# Tuning a minibinder against a Burkholderiales DUF2158 protein

The target is a DUF2158 domain-containing protein from Burkholderiales, or possibly one domain of it.

Target sequence: MKFEKLKPGMTVYSVGRHKMGNTTMSTVAVWPVRIVEVDSEQRRCMASWNCNKPRLFFERDVSGWREKEPMLVSSGLGRRLATREEQKAARAAVGVA

Starting binder sequence: SKKKLGEIFFEFFYSALRAFDDEEARRKMARFFRRQKRRGVDSPEAMARALREFIREARKVGISEQLIRNIIREFLEFVRRALQ

Folding the sequences together gives this model.
């Protein structure tokens, strides 16, 4: 996401892929990031990554974050990002209600 | 066959090290999981003990209560999927 969109108090989302244990299987994780303070002049922010203690993050870190929580679906024992079609189907199901 | 309880426990918790943002905390927790692996987690009683000790160790290392609760919740969901 663009740095200029950061505001104190907002929650954004860090997404990463990593191996599961000692296997070759991988999973996707979504970690919430709560923005505490924003320094526009130095293009850095204080944030709590995944409920950890707040620390400094830089514009390059922010560029990898997402404003909206990505949808995950099960993939074996792990999870993956939902496809655009799966996202549309899920929104349609909720919207009918 | 079914996966052994130890395989389920360590498959999850080695991945869970990525939930920690502090490198020292990550190293301390990695040592904790190596100790648990040497002792084994091969029964429901041993798993319950390992979870209690995980909570205690995470608190010592300075992991937030919210993060500890989140990890435990995710583990129980993982166990449910692995045992179905």

All structures and effects on binding here are computed rather than measured, and the predictions may be mistaken.

## Round 1: A16L

A16L ranks far worse than the starting design. The binder's A16 sits in helix 1 and has no lasting contact with the target, yet with leucine there the complex can no longer be placed reliably. Since the alanine has no direct interaction to lose, one possibility is that the larger side chain disturbs the binder's own packing.

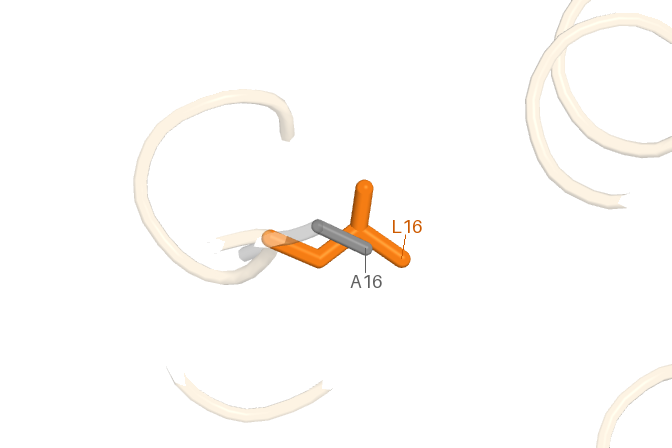
A16L, with the old side chain in gray and the new one in orange; target residues are blue in these close-ups, but none is near enough to appear here. These views use one predicted model apiece and draw its polar contacts as dashes; the text follows the consensus of the predictions, so the two can differ.

## Round 2: G62W

The predicted effect of G62W is negative. G62 lies in a binder loop and does not consistently touch the target, and the tryptophan version has no dependable bound position. Glycine allows backbone turns that other residues find difficult, so the swap may strain this loop, where the binder's S64 hydrogen bonds to the backbone of target C51.

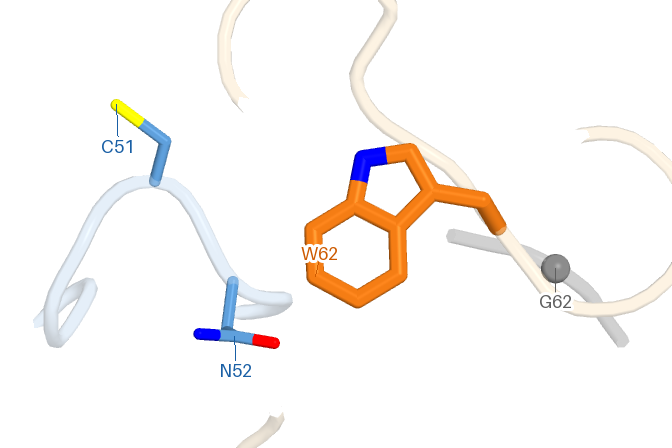
G62W, shown with target C51 and N52.

## Round 3: L67F

With L67F, the design ranks much worse. L67, in the binder's helix 4, only grazes the target loop formed by N50, C51 and N52. Phenylalanine leaves the binding arrangement uncertain, which suggests that a rigid ring is hard to fit in place of the leucine.

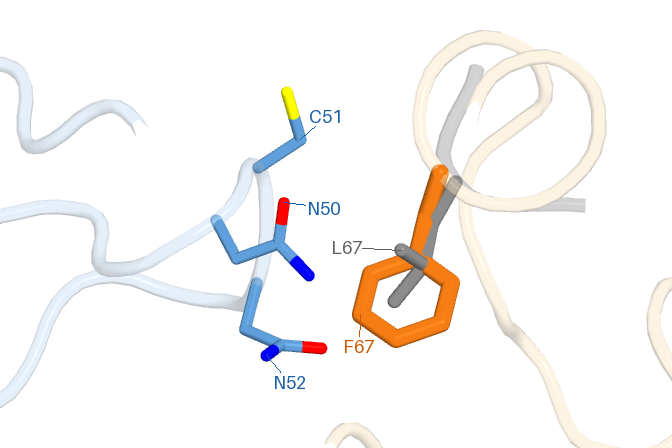
L67F beside target N50, C51 and N52.

## Round 4: Q66F

Q66F has a strongly negative predicted effect. In helix 4, the binder's Q66 rests against target C51, while the phenylalanine variant yields no trustworthy complex. Glutamine is flexible and can lie along a surface with its polar tip in water, which may suit this spot better than a bulky hydrophobic ring.

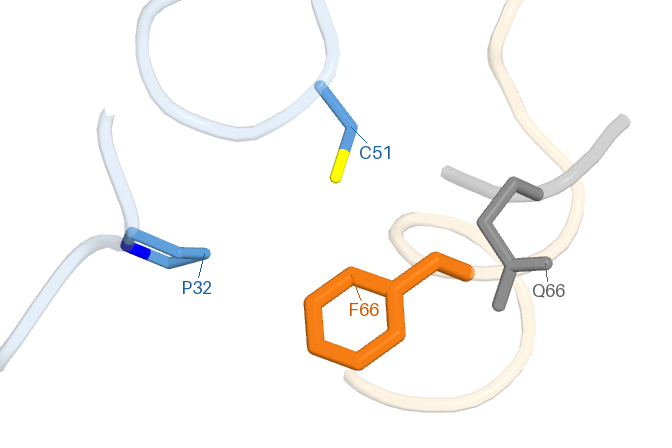
Q66F, with target P32 and C51.

## Round 5: D21T

D21T ranks far below the starting design. From its binder loop, D21 nestles against target W49, N52 and R55, hydrogen bonds to N52 through its backbone, and forms a salt bridge with R55. With threonine, the prediction no longer settles on a placement. Threonine is similar in size but neutral and branched near the backbone, so lost charge, altered shape or both could be responsible.

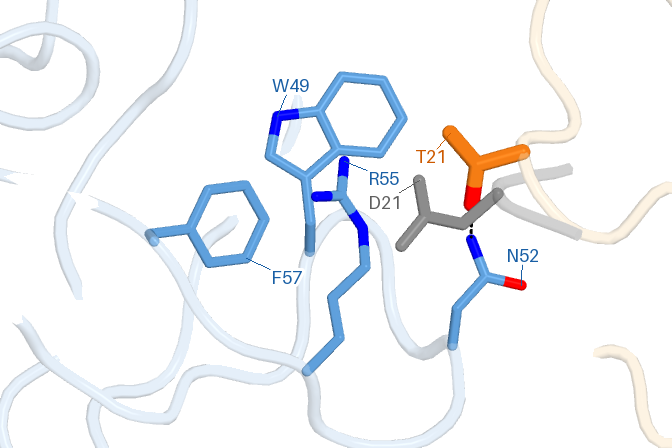
D21T among target W49, N52, R55 and F57.

## Round 6: R18H

R18H ranks better and becomes the best design so far. The binder's R18, in helix 1, lies against the target's H18, and the new histidine keeps that contact. A compact, mostly neutral ring may fit the target's ring better than a long, positively charged arginine, especially with target K19 nearby.

The gain comes even though the binder's F78 loses its contacts with target M20 and L77.

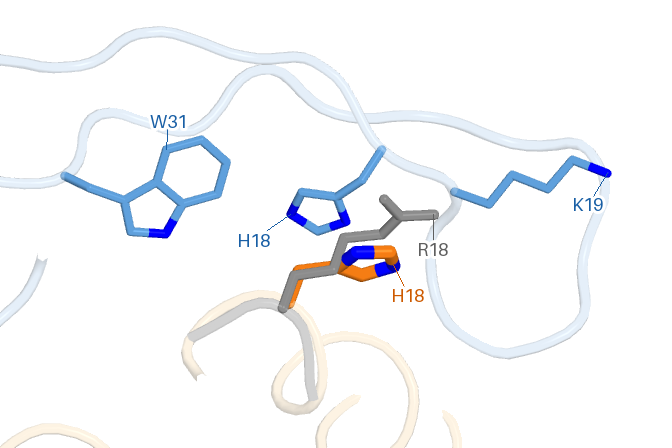
R18H, shown with the target's H18, K19 and W31.

## Round 7: F20L

On the design carrying R18H, F20L leaves the ranking about the same. Phenylalanine and leucine both just skim target W49 and N52 from this binder loop, so the ring seems dispensable.

Elsewhere, the binder's E11 gains a hydrogen bond with target G21, backbone to backbone, and its F78 returns to target M20 and L77. These additions bring no clear benefit, and F20 stays.

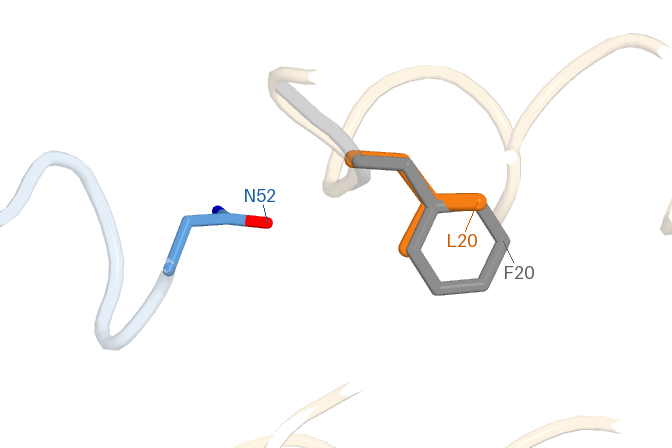
F20L next to target N52.

## Round 8: L67F

L67F, now combined with R18H, ranks far worse than the best design so far. As before, leucine's light contact with target N50, C51 and N52 gives way to a complex that cannot be modelled with confidence. The same result in both backgrounds supports the idea that the ring is a poor fit here.

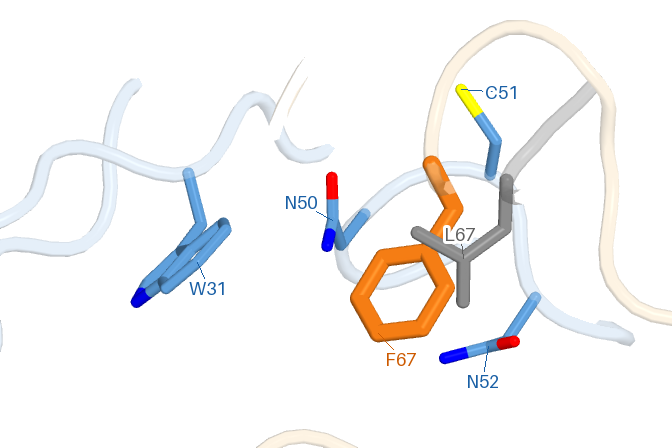
L67F in the R18H design, with target W31, N50, C51 and N52.

## Round 9: H18E

For the binder mutation H18E, the predicted effect is strongly negative. Glutamate still lies against the target's H18, but the binder's Y14 loses contact with target G21, and its R81 is no longer close to the similarly charged target R79.

If removing a positive charge were all that mattered in round 6, glutamate might be expected to do well. Its showing points instead to something particular about histidine, perhaps its flat ring.

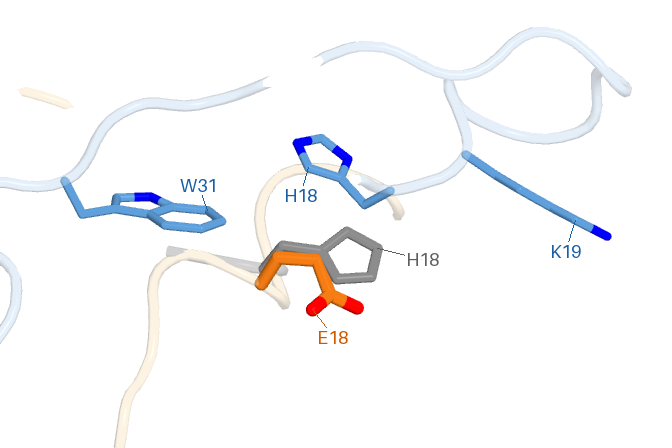
Binder mutation H18E, with the target's H18, K19 and W31.

## Round 10: D21S

D21S drops the design far down the ranking. The binder's aspartate again has its salt bridge to target R55 and its contacts with W49 and N52, whereas serine gives no convincing bound structure. Serine is small and unbranched, so threonine's branching is unlikely to be the whole story in round 5. Both lack the negative charge.

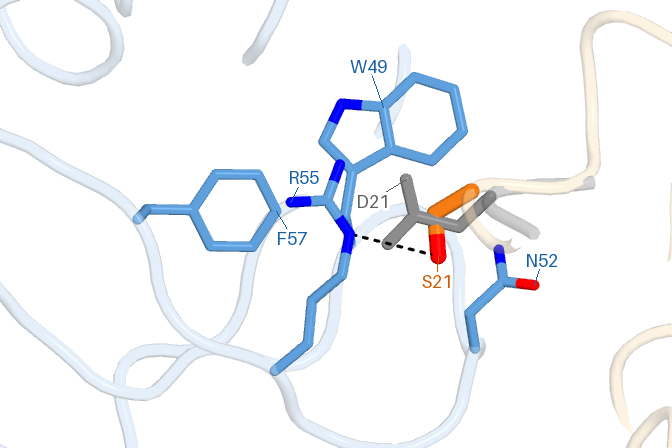
D21S, shown with target W49, N52, R55 and F57.

## Round 11: R81K

The predicted effect of R81K is essentially neutral. R81, near the end of the binder's helix 4, sits close to target R79, a potentially repulsive pairing. Lysine keeps the positive charge but makes no persistent contact with the target, while the binder's L67 settles against target C51. Relieving the pairing this way appears to gain little, and R81 is retained.

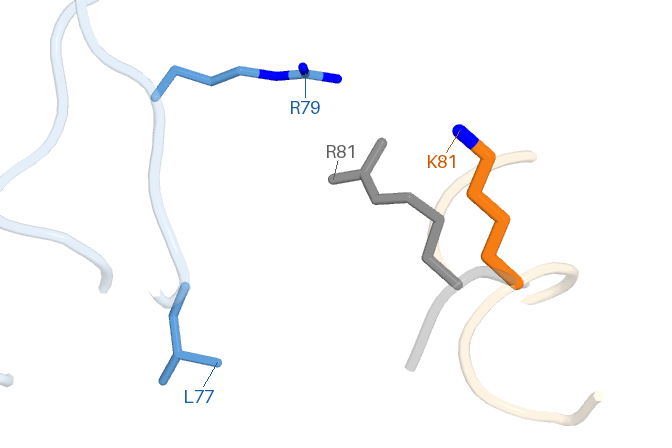
R81K near target L77 and R79.

## Round 12: H18Q

Making H18Q in the binder gives a design that ranks worse. Glutamine maintains the contact with the target's H18. The binder's K3 also picks up target L77, and its F78 regains target M20 and L77, so the added contacts do not account for the decline.

Glutamine can mimic some of histidine's hydrogen bonding but has no ring. Histidine has now outranked arginine, glutamate and glutamine, consistent with a preference for ring against ring.

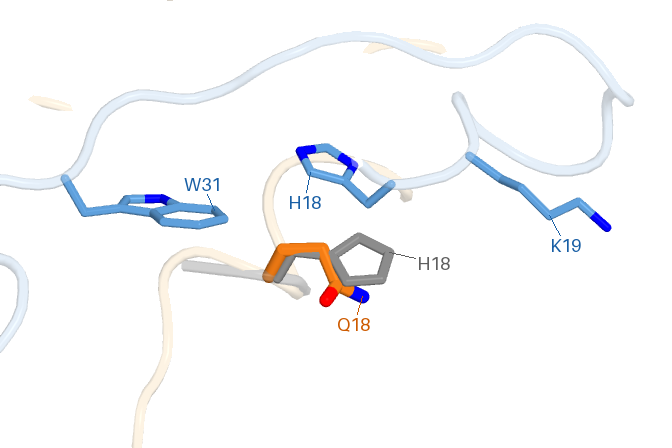
Binder mutation H18Q, with the target's H18, K19 and W31.

## Round 13: E11Q

E11Q has a positive predicted effect and joins R18H in the best design so far. In the binder's helix 1, E11 brushes target G21 and L77. Glutamine also touches lightly, but its reach extends to target M20, T23 and M25. In helix 4, the binder's F78 regains target L77, and its R81 hydrogen bonds to that residue's backbone.

The mutation removes a charge while nearly preserving shape. A neutral amide is probably easier to accommodate beside this uncharged, methionine-rich patch than a carboxylate, which is costly to shield from water.

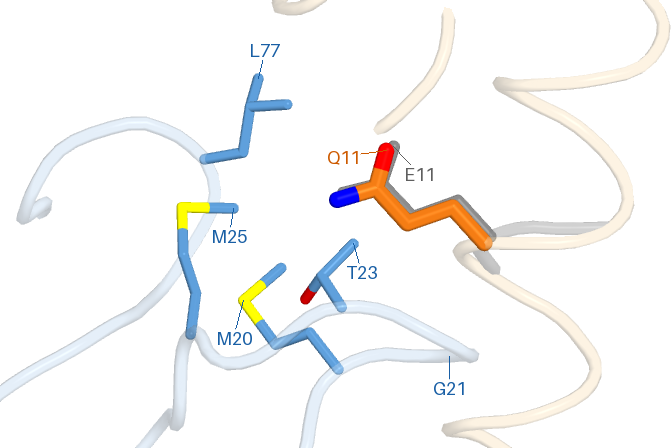
E11Q, with target M20, G21, T23, M25 and L77.

## Round 14: A25S

The design ranks better with A25S, which is carried forward alongside E11Q and R18H. Neither alanine nor serine at this helix 2 position keeps up any contact with the target, and the only change at the interface is that the binder's Y14 leaves target G21. The contacts do not explain the gain, which may arise indirectly within the binder.

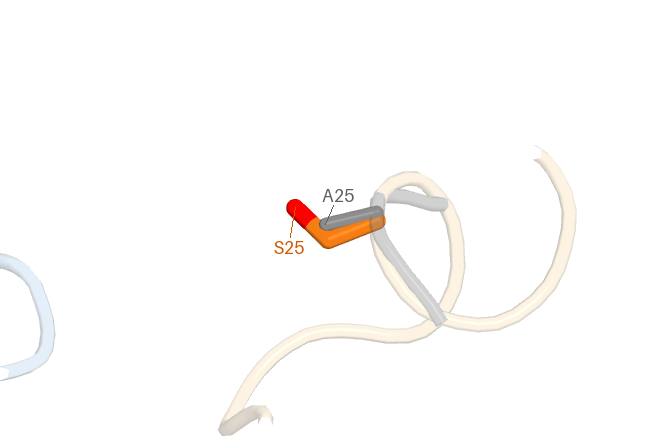
A25S, with no target residue near enough to be drawn.

## Round 15: D21L

D21L ranks much worse than the best design so far. The binder's D21 still engages target W49, N52 and R55, and replacing it with leucine leaves no reliable placement. Leucine has a similar branching pattern and might seem a good neighbor for a tryptophan, but it cannot form a salt bridge. Together with the threonine and serine results, this suggests that the charge facing R55 is what matters.

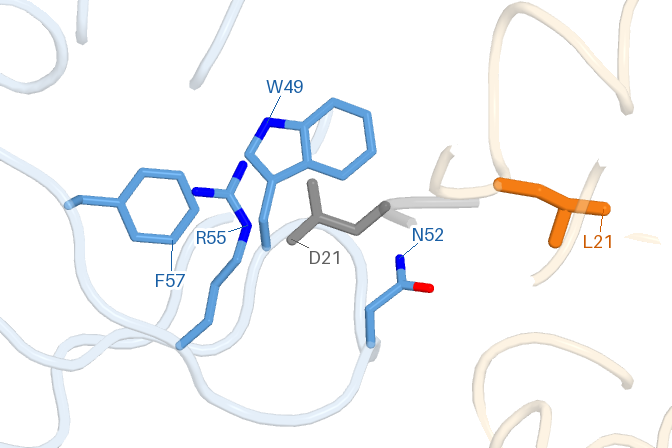
The D21L variant laid onto the earlier design's pose, with target W49, N52, R55 and F57.

## Round 16: A16L

In the current background, the predicted effect of A16L is again strongly negative. This time the complex can be placed, but leucine, like alanine, forms no regular contact with the target. The binder's Q11 even gains a backbone-to-backbone hydrogen bond with target G21. The interface offers no explanation, leaving crowding within the binder as a plausible guess for both A16L results.

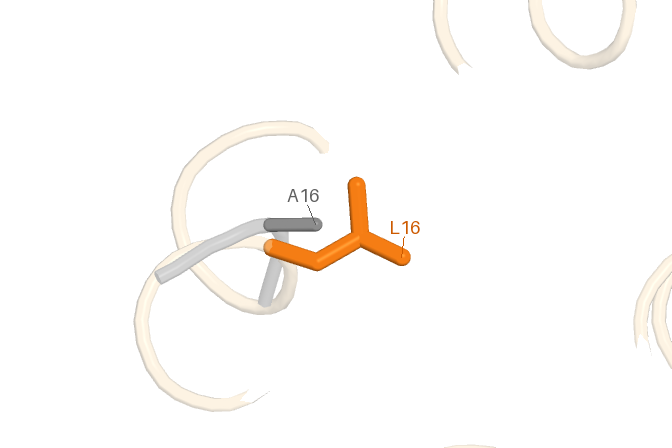
A16L in the design carrying E11Q, R18H and A25S, with no target residue close enough to show.

## Round 17: E23R

E23R makes little difference to the ranking. This position in the binder's helix 2 stays clear of the target with either side chain, which probably explains why even a charge reversal is tolerated. The design keeps E23.

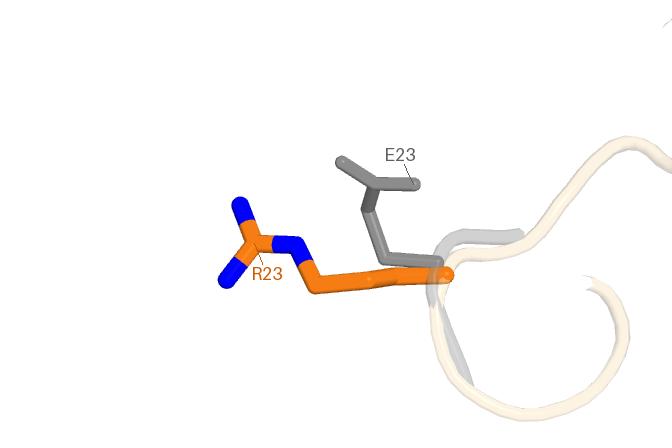
E23R, with no target residue within drawing range.

## Round 18: Q11E

Q11E ranks worse, so the glutamine stays. The binder's Q11 lightly touches target M20, G21, M25 and L77, and glutamate keeps all of these except M25. This reversal of round 13, now with A25S present, strengthens the inference that the patch prefers a neutral neighbor.

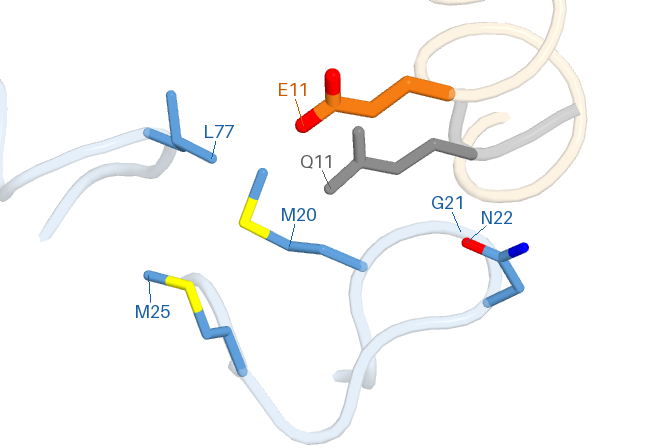
Q11E, with target M20, G21, N22, M25 and L77.

## The final design

The best design overall comes from round 14 and carries E11Q, R18H and A25S. It ranks far better than the start, and its interface is predicted with confidence.

Final binder sequence: SKKKLGEIFFQFFYSALHAFDDEESRRKMARFFRRQKRRGVDSPEAMARALREFIREARKVGISEQLIRNIIREFLEFVRRALQ

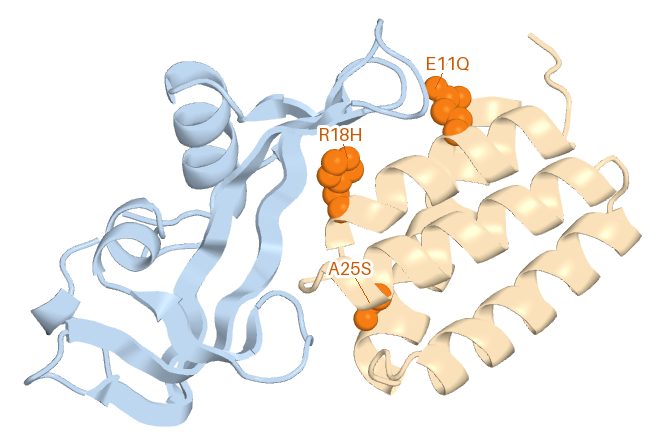
The whole final complex, with the target in pale blue, the binder in pale orange and the side chains that differ from the start as orange spheres.

## What this target wants from a binder

The predictions favor aspartate at binder position 21, against target W49 and N52 and in a salt bridge with R55. Around it, the binder's A19 hydrogen bonds through its backbone to target N50 and N52, while its S64 bonds to the backbone of target C51 and its Q66 rests against that residue.

Along helix 1, the predictions favor histidine at position 18, facing the target's H18, and neutral glutamine at position 11, beside target M20 and M25. The binder's S15 adds a hydrogen bond to the backbone of target G21.

In helix 4 of the final model, hydrophobic F78 lies against target M20 and L77, and acidic E77 forms a salt bridge with target R79, though neither binder position was varied. The binder's R81 bonds to the backbone of target L77, but lysine ranked similarly when tried. Away from the interface, serine is favored over alanine at position 25 for reasons that remain unclear.

The predictions argue against neutral replacements for the binder's D21, glutamate at positions 11 or 18, and trading its H18 for glutamine or arginine. They also disfavor added bulk at A16 and G62, and phenylalanine at positions 66 or 67, beside the target's N50–N52 loop.